# Side-chain changes in a minibinder against a TfoX family protein

The starting design is a 64-residue minibinder with two helices and a serine-rich tail. It has no reliably predicted position on its target, a TfoX family protein from Pseudomonadota. All structures and binding effects described here come from computation, and none has been measured in a laboratory.

Target sequence: MDREGLEELFAPFGPVSLRRVFSGHGVYADDLCFALALRGEVFIKTDAETRAEFVAAGSRPFVYSARGREVTVGSYWRLVASAYDDEDELRRWSALGLAAARRAATAKAAKAKKTKAKSAKSQPAKATKRSTRVRPAAGSPAKPRRRR

Starting design: QEFFPYSKAEAEYYKRFLRSQLREYYRRNPGPEARQQMKEFMDILIDDIDKRVVGPSSSSSSSQ

Modelled complex:
Amino acid sequence: MDREGLEELFAPFGPVSLRRVFSGHGVYADDLCFALALRGEVFIKTDAETRAEFVAAGSRPFVYSARGREVTVGSYWRLVASAYDDEDELRRWSALGLAAARRAATAKAAKAKKTKAKSAKSQPAKATKRSTRVRPAAGSPAKPRRRR
Amino acid sequence: QEFFPYSKAEAEYYKRFLRSQLREYYRRNPGPEARQQMKEFMDILIDDIDKRVVGPSSSSSSSQ
């Protein structure tokens, strides 16, 4: 499906941005990728919160194939066929995808903030400065003179 | 239990394969925005693989 077809497909859900990824397009809303259009199919971002609905609808995960190998990707599941013909279904599945994308972005931001807070918390230990840099430990371990 | 589990050896193989595909994509698509989006896509796939590894010690990646 080309760019115009994808924009038309997702119009009931809302405006989307398309960006090239791989041999297809990533579909974005609110600067978050919530769907992939690959190999003539559309796949919706899926996580543990939404996966049961995709399973119940008979969807299947995206399988990435190249050079004779296959990788099943549990984070993106095929858009169900009814969504291509039913605007309410298209909105529903797209909303599930965007919700999964928002949870992933929130988790990523929380992880980055936690890492930053951990660094700030350990600053007092770094502030002790190396006021004593005495050299040799007892026993001269054989010192290879490293290049610098 | 996840769908489509991987052994540890399979996961390492597939992650190397995906990273090689990312490198090839970069060669064909030098723009920084395209690279960032492809990298984010591949990182999601690699993380998904890690969550699906089964084995006695692989559970350490699922404790979060």

Each round is compared with the parent sequence, the best design up to that point. Changed positions always belong to the binder.

## Round 1: Y to F at position 13, Q to D at position 37, F to Y at position 41

This combination underperforms the starting design in silico. It removes a hydroxyl from the first helix and adds a negative charge and a hydroxyl to the second. Neither design docks convincingly, so contacts cannot explain the difference.

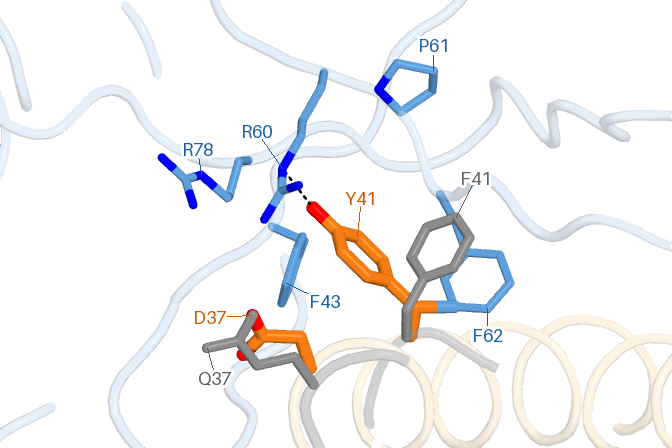
Positions 41 (F to Y) and 37 (Q to D), with the parent overlaid on the variant's pose, near target F43, P61 and F62; in all close-ups, old side chains are gray, new ones orange and target residues blue. Throughout, dashed lines are the polar contacts of just the one model drawn; the discussion ignores those that don't recur across predictions.

## Round 2: Y to F at position 25, I to A at position 44, R to K at position 52

Predicted binding is weaker. The first helix loses a hydroxyl, while the second loses hydrophobic bulk and trades one basic side chain for another. Placement on the target stays uncertain.

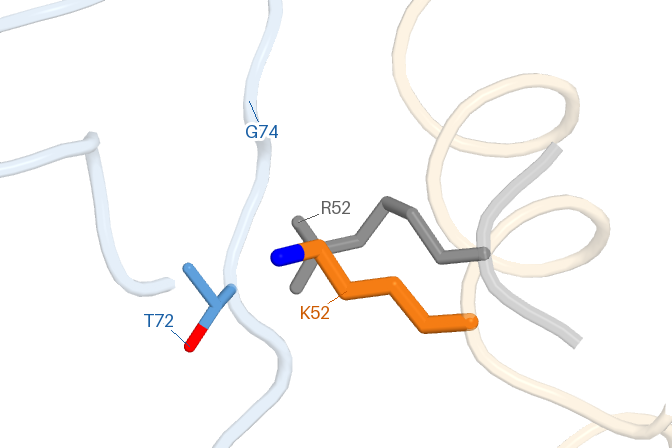
R to K at position 52, beside target T72 and G74.

## Round 3: F to E at position 17, Y to F at position 25, D to E at position 48

The set is computed to be unfavorable. An aromatic ring in the first helix becomes an acid, Y25 loses its hydroxyl, and an acid in the second helix lengthens. There is still no dependable interface to interpret.

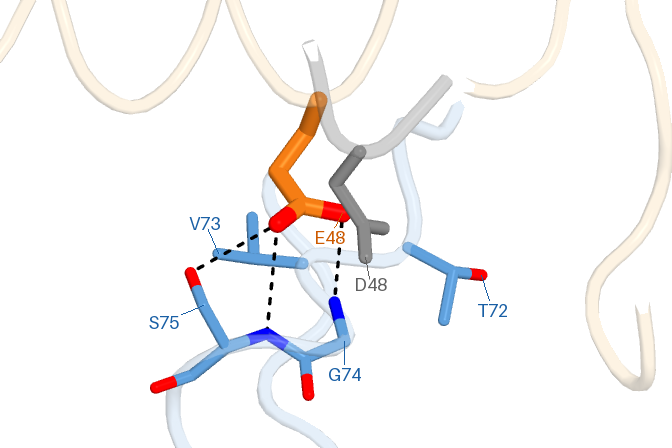
D to E at position 48, beside target residues T72 through S75.

## Round 4: F to P at position 4

Predicted binding is essentially unchanged. Proline removes an aromatic ring and restricts the backbone of the N-terminal loop, but the binding mode remains undefined and the change is not kept.

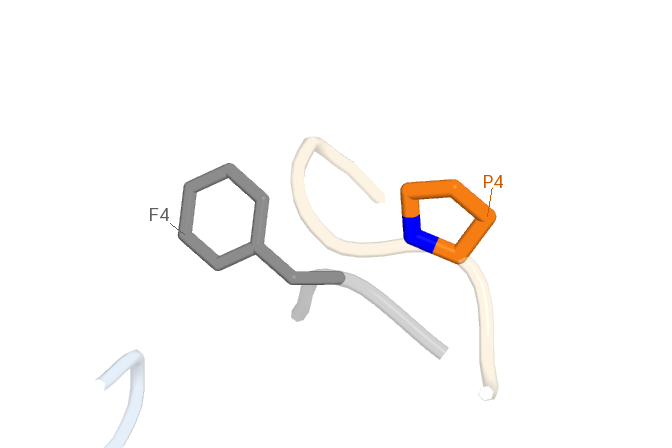
F to P at position 4, with the parent overlaid on the variant's pose and no target residue close enough to show.

## Round 5: F to W at position 41

Tryptophan underperforms phenylalanine in silico. It brings a larger ring system to the second helix, though without a credible pose the loss cannot be assigned to crowding or any other cause.

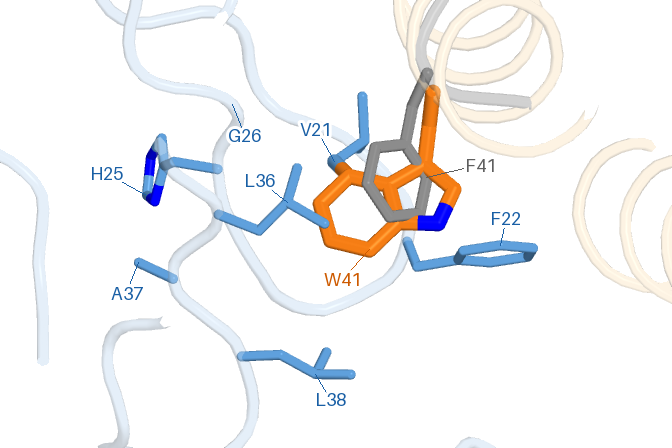
F to W at position 41, with the parent overlaid on the variant's pose, near target V21, F22, L36 and L38.

## Round 6: Y to L at position 14

The change is computed to be about neutral. Swapping this aromatic side chain in the first helix for an aliphatic one leaves docking unresolved. The starting design remains the parent sequence.

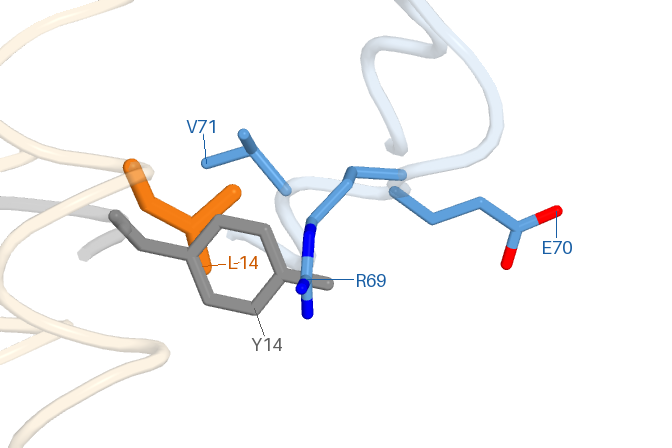
Y to L at position 14, beside target R69, E70 and V71.

## Round 7: K to E at position 51

Predicted binding is much stronger. The binder now adopts a well-defined pose, in which E51 of the second helix forms a salt bridge with K45 on a target strand. A lysine in the same place would set two positive charges together, so the reversal probably turns repulsion into attraction.

In this pose, binder F41 lies against target V21, F22, F62 and Y64, and binder L45 against target Y64 and V73. The variant becomes the parent sequence.

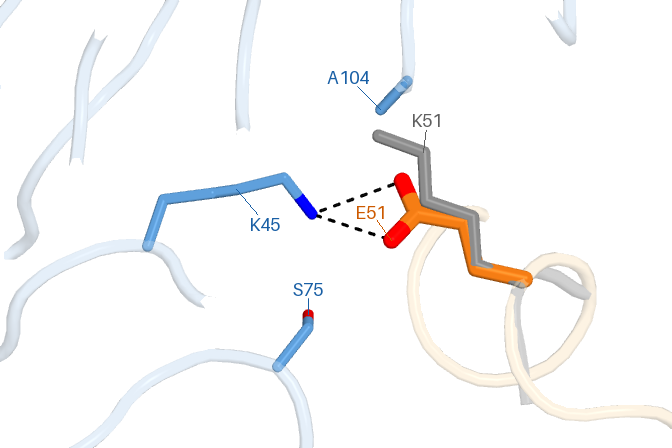
K to E at position 51, with the parent overlaid on the variant's pose, near target K45, S75 and A104.

## Round 8: F to L at position 3, Y to F at position 13, S to A at position 60

Together these changes are computed to be unfavorable. L3 keeps the loop's contact with target R51 and adds G74, but binder F4 leaves target P61 and T72. Without its hydroxyl, F13 rests against target R69 instead of hydrogen bonding to it. Either loss could contribute. Position 60 has no lasting contact in either form.

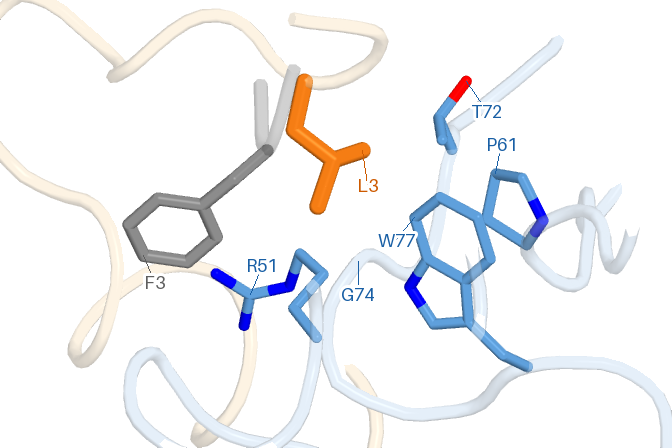
F to L at position 3, with target R51, P61, G74 and W77.

## Round 9: F to D at position 41, R to S at position 52, S to D at position 62

The variant underperforms by a wide margin in silico. D41 still touches target V21 and hydrogen bonds to the F22 backbone, but the packing against F22, F62 and Y64 is gone. S52 only grazes the target, losing the arginine's hydrogen bond to the T72 backbone, and position 62 stays free.

The binder shifts, and its first helix picks up contacts with target Y64 and V71. Placing a charge in an aromatic patch is a likely cause of the decline, although it is not tested alone.

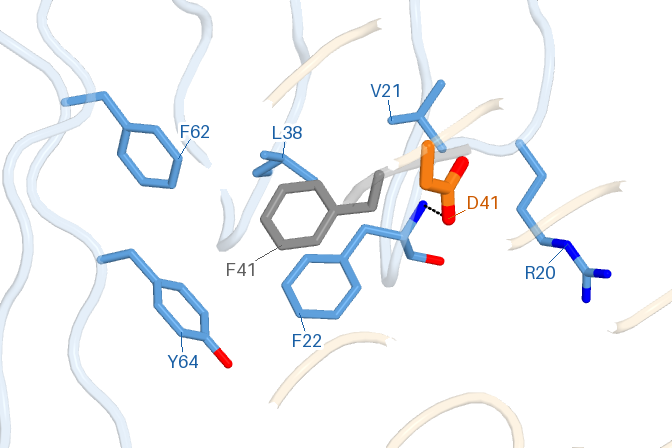
F to D at position 41, with target V21, F22, F62 and Y64.

## Round 10: F to L at position 3, Y to E at position 13, Q to E at position 37

Predicted binding weakens. E13 replaces the hydrogen bond to target R69 with a salt bridge, and E37 adds one to target R20 while keeping its backbone hydrogen bond with F22. As in round 8, L3 touches target R51 and G74 while binder F4 disengages. New charge pairs do not guarantee a gain, perhaps because exposed ones compete with water.

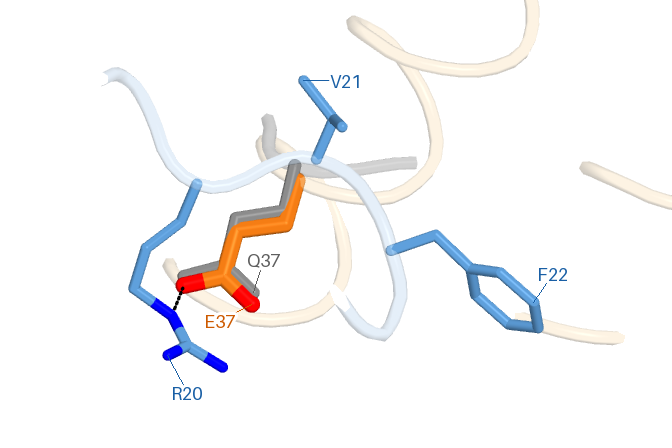
Q to E at position 37, beside target R20, V21 and F22.

## Round 11: E to K at position 10

This charge reversal is computed to be unfavorable. Neither side chain makes a persistent target contact from the first helix, so direct interactions do not explain it. Added positive charge may be poorly suited to a site rich in arginine and lysine.

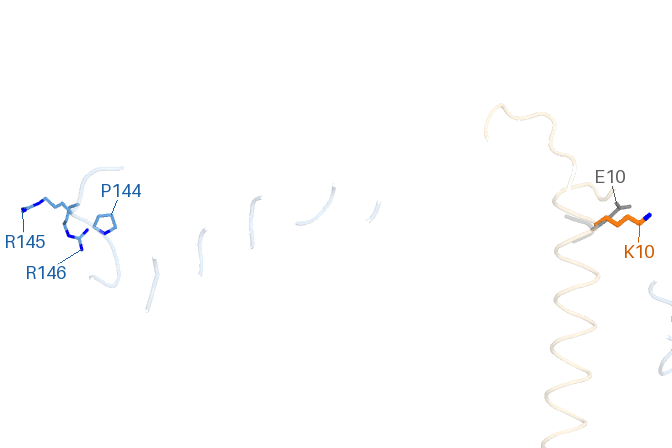
E to K at position 10, with target P144, R145 and R146.

## Round 12: F to K at position 4, E to Y at position 40, S to D at position 62

The parent sequence outperforms this variant in silico. K4 gives up the phenylalanine's packing on target P61 and T72. Y40 lies against target R19, which E40 only brushed, and D62 remains unengaged.

Binder F3 and I44 gain contacts, but binder Q37 loses its backbone hydrogen bond with target F22, M42 leaves target Y64, and R52 no longer packs against target G74. These scattered losses may outweigh the gains.

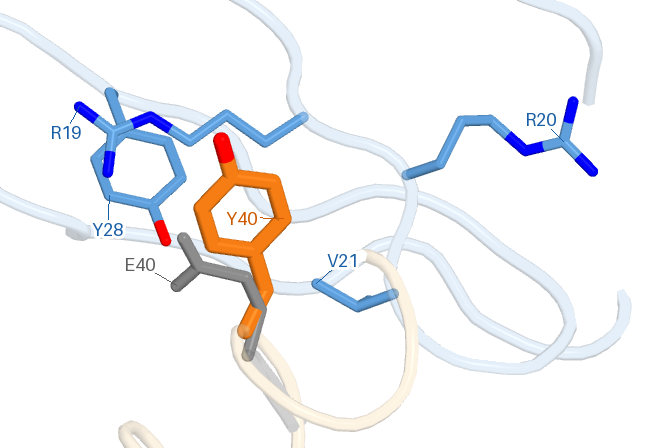
E to Y at position 40, with target R19, R20, V21 and Y28.

## Round 13: Y to Q at position 14, L to N at position 45, S to I at position 60

Predicted binding is far weaker, and the defined pose disappears. In the parent sequence, Y14 covers target V71, L45 covers target Y64 and V73, and S60 is free. Polar amides suit these nonpolar surfaces poorly, so the variant plausibly loses an anchor on each helix.

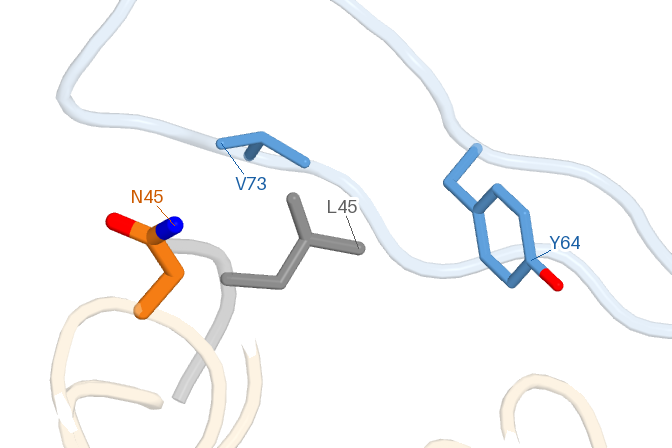
L to N at position 45, with the variant overlaid on the parent's pose, beside target Y64 and V73.

## Round 14: F to L at position 4, E to Q at position 51, R to T at position 52

These changes underperform in silico. L4 no longer holds target P61 and T72, although binder F3 moves onto T72 and G74. Q51 reduces the salt bridge with target K45 to a hydrogen bond. T52 still touches target G74 but loses the hydrogen bond to the T72 backbone. The result is consistent with a preference for negative charge at position 51, without isolating it.

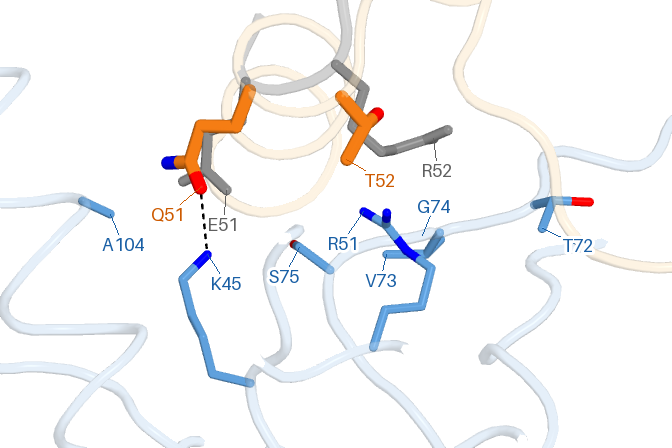
E to Q at position 51 and R to T at position 52, with target K45, R51 and T72 through S75.

## Round 15: E to V at position 10, R to H at position 52, S to E at position 60

The combination is computed to be unfavorable. H52 makes only glancing contact with target G74 and S75, and the hydrogen bond to the T72 backbone is lost. Positions 10 and 60 stay off the interface. Binder F3 and D48 gain some packing, while F4 releases target P61 and T72 and Q21 releases target A66. No single cause stands out.

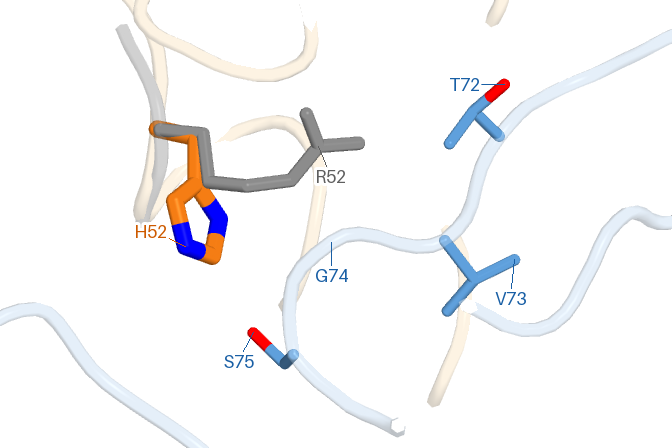
R to H at position 52, beside target residues T72 through S75.

## Round 16: F to V at position 3, Q to V at position 21, E to L at position 40

Predicted binding is stronger. V3 sits against target P61, G74 and W77, whereas F3 lay on R51. Binder V21 keeps the contact with target A66 and adds R67, and L40 packs against target R19 and V21, which E40 hardly reached. Binder F17 and S20 also engage target R67, through packing and hydrogen bonds respectively.

Aliphatic side chains can cover the hydrocarbon part of an arginine, which may help at positions 21 and 40. Binder F4 again leaves target P61 and T72, so those contacts appear dispensable here. All three changes enter the parent sequence.

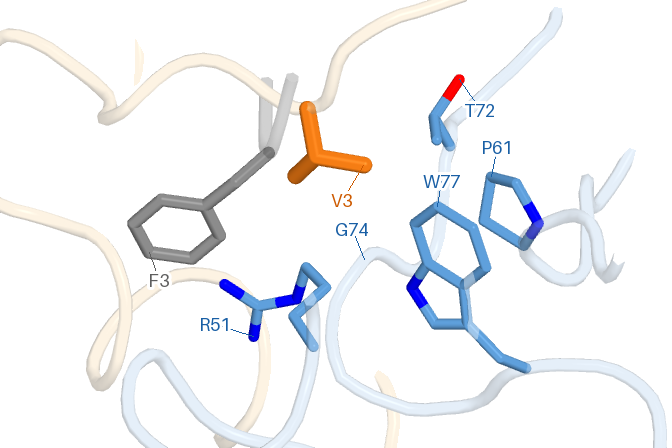
F to V at position 3, with target R51, P61, G74 and W77.

## Round 17: Y to I at position 14, V to P at position 21, D to Q at position 50

This set is computed to be highly unfavorable, and the binder no longer docks reliably. In the parent sequence, Y14 packs on target V71, binder V21 meets target A66 and R67, and D50 has no stable partner. Proline lacks the backbone NH that a helix needs and may distort the first helix, though losing the Y14 ring could also matter.

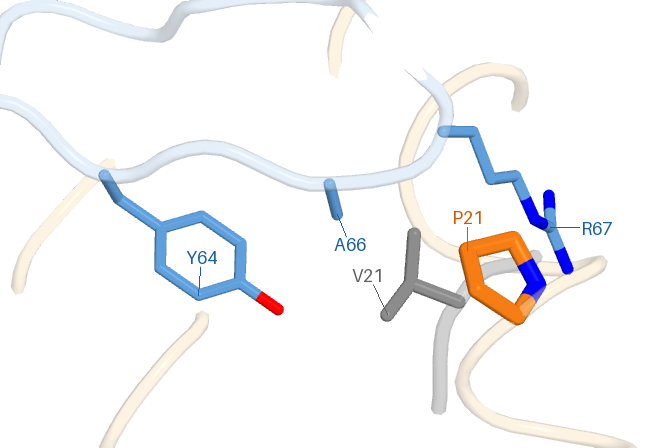
V to P at position 21, with the variant overlaid on the parent's pose, near target Y64, A66 and R67.

## Round 18: Q to E at position 37, D to S at position 48, R to H at position 52

The variant outperforms the parent sequence in silico. E37 retains the packing on target R20 and V21 and the backbone hydrogen bond with F22. The smaller S48 gives up packing on target V73 and S75 but preserves hydrogen bonds to the G74 and S75 backbone and to S75 itself. H52 trades the T72 backbone bond for one to target R51 and lies against G74 and S75.

Binder E51 gains a hydrogen bond to target S75, while binder V3 and V21 lose target P61 and A66, respectively. E37 and H52 each appeared in a weaker variant earlier, so their value may depend on context, such as the room left by S48. All three changes are kept.

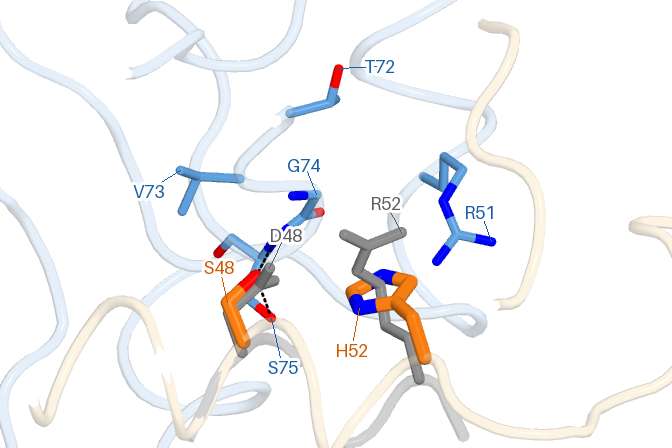
D to S at position 48 and R to H at position 52, with target R51 and T72 through S75.

## The final design

The round 18 variant is the best overall, combining the changes from rounds 7, 16 and 18. Its modelled interface is well defined, and predicted binding is much stronger than at the start.

Final design: QEVFPYSKAEAEYYKRFLRSVLREYYRRNPGPEARQEMKLFMDILIDSIDEHVVGPSSSSSSSQ

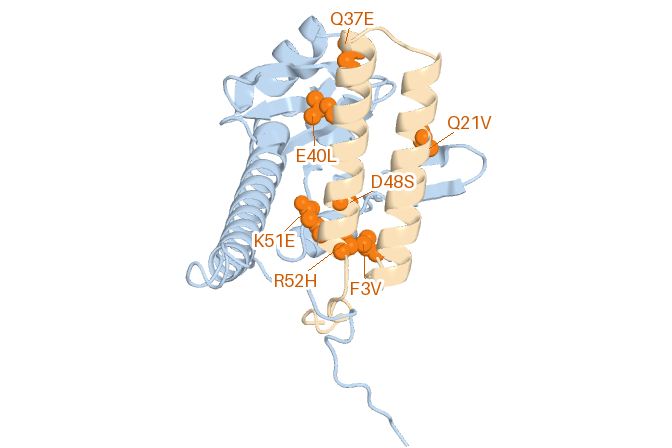
The final complex, with the target pale blue, the binder pale orange and side chains that differ from the start as orange spheres.

## What the predictions favor for this target

The clearest preference is for an acid at binder position 51, facing target K45, the only improvement traced to a single change. Binder D47 and E24 form further salt bridges with target K108 and R67.

The predictions also favor a hydrophobic center. An aromatic F41 covers target V21, F22, L38, F62 and Y64, supported by nonpolar binder residues at 18, 25, 38, 42, 44 and 45. Aromatic Y14 and F17 cover target V71. At the edges, aliphatic residues at binder positions 3, 21 and 40 are favored as a group.

Hydrogen-bonding side chains suit binder positions 48 and 52, beside the target's G74 and S75, and positions 13 and 20, facing target R69 and R67. The serine-rich tail offers no steady contacts.

The predictions disfavor lysine at binder positions 10 and 51. On evidence from combined changes, they also argue against a charge at 41, polar amides at 14 and 45, and proline within the first helix.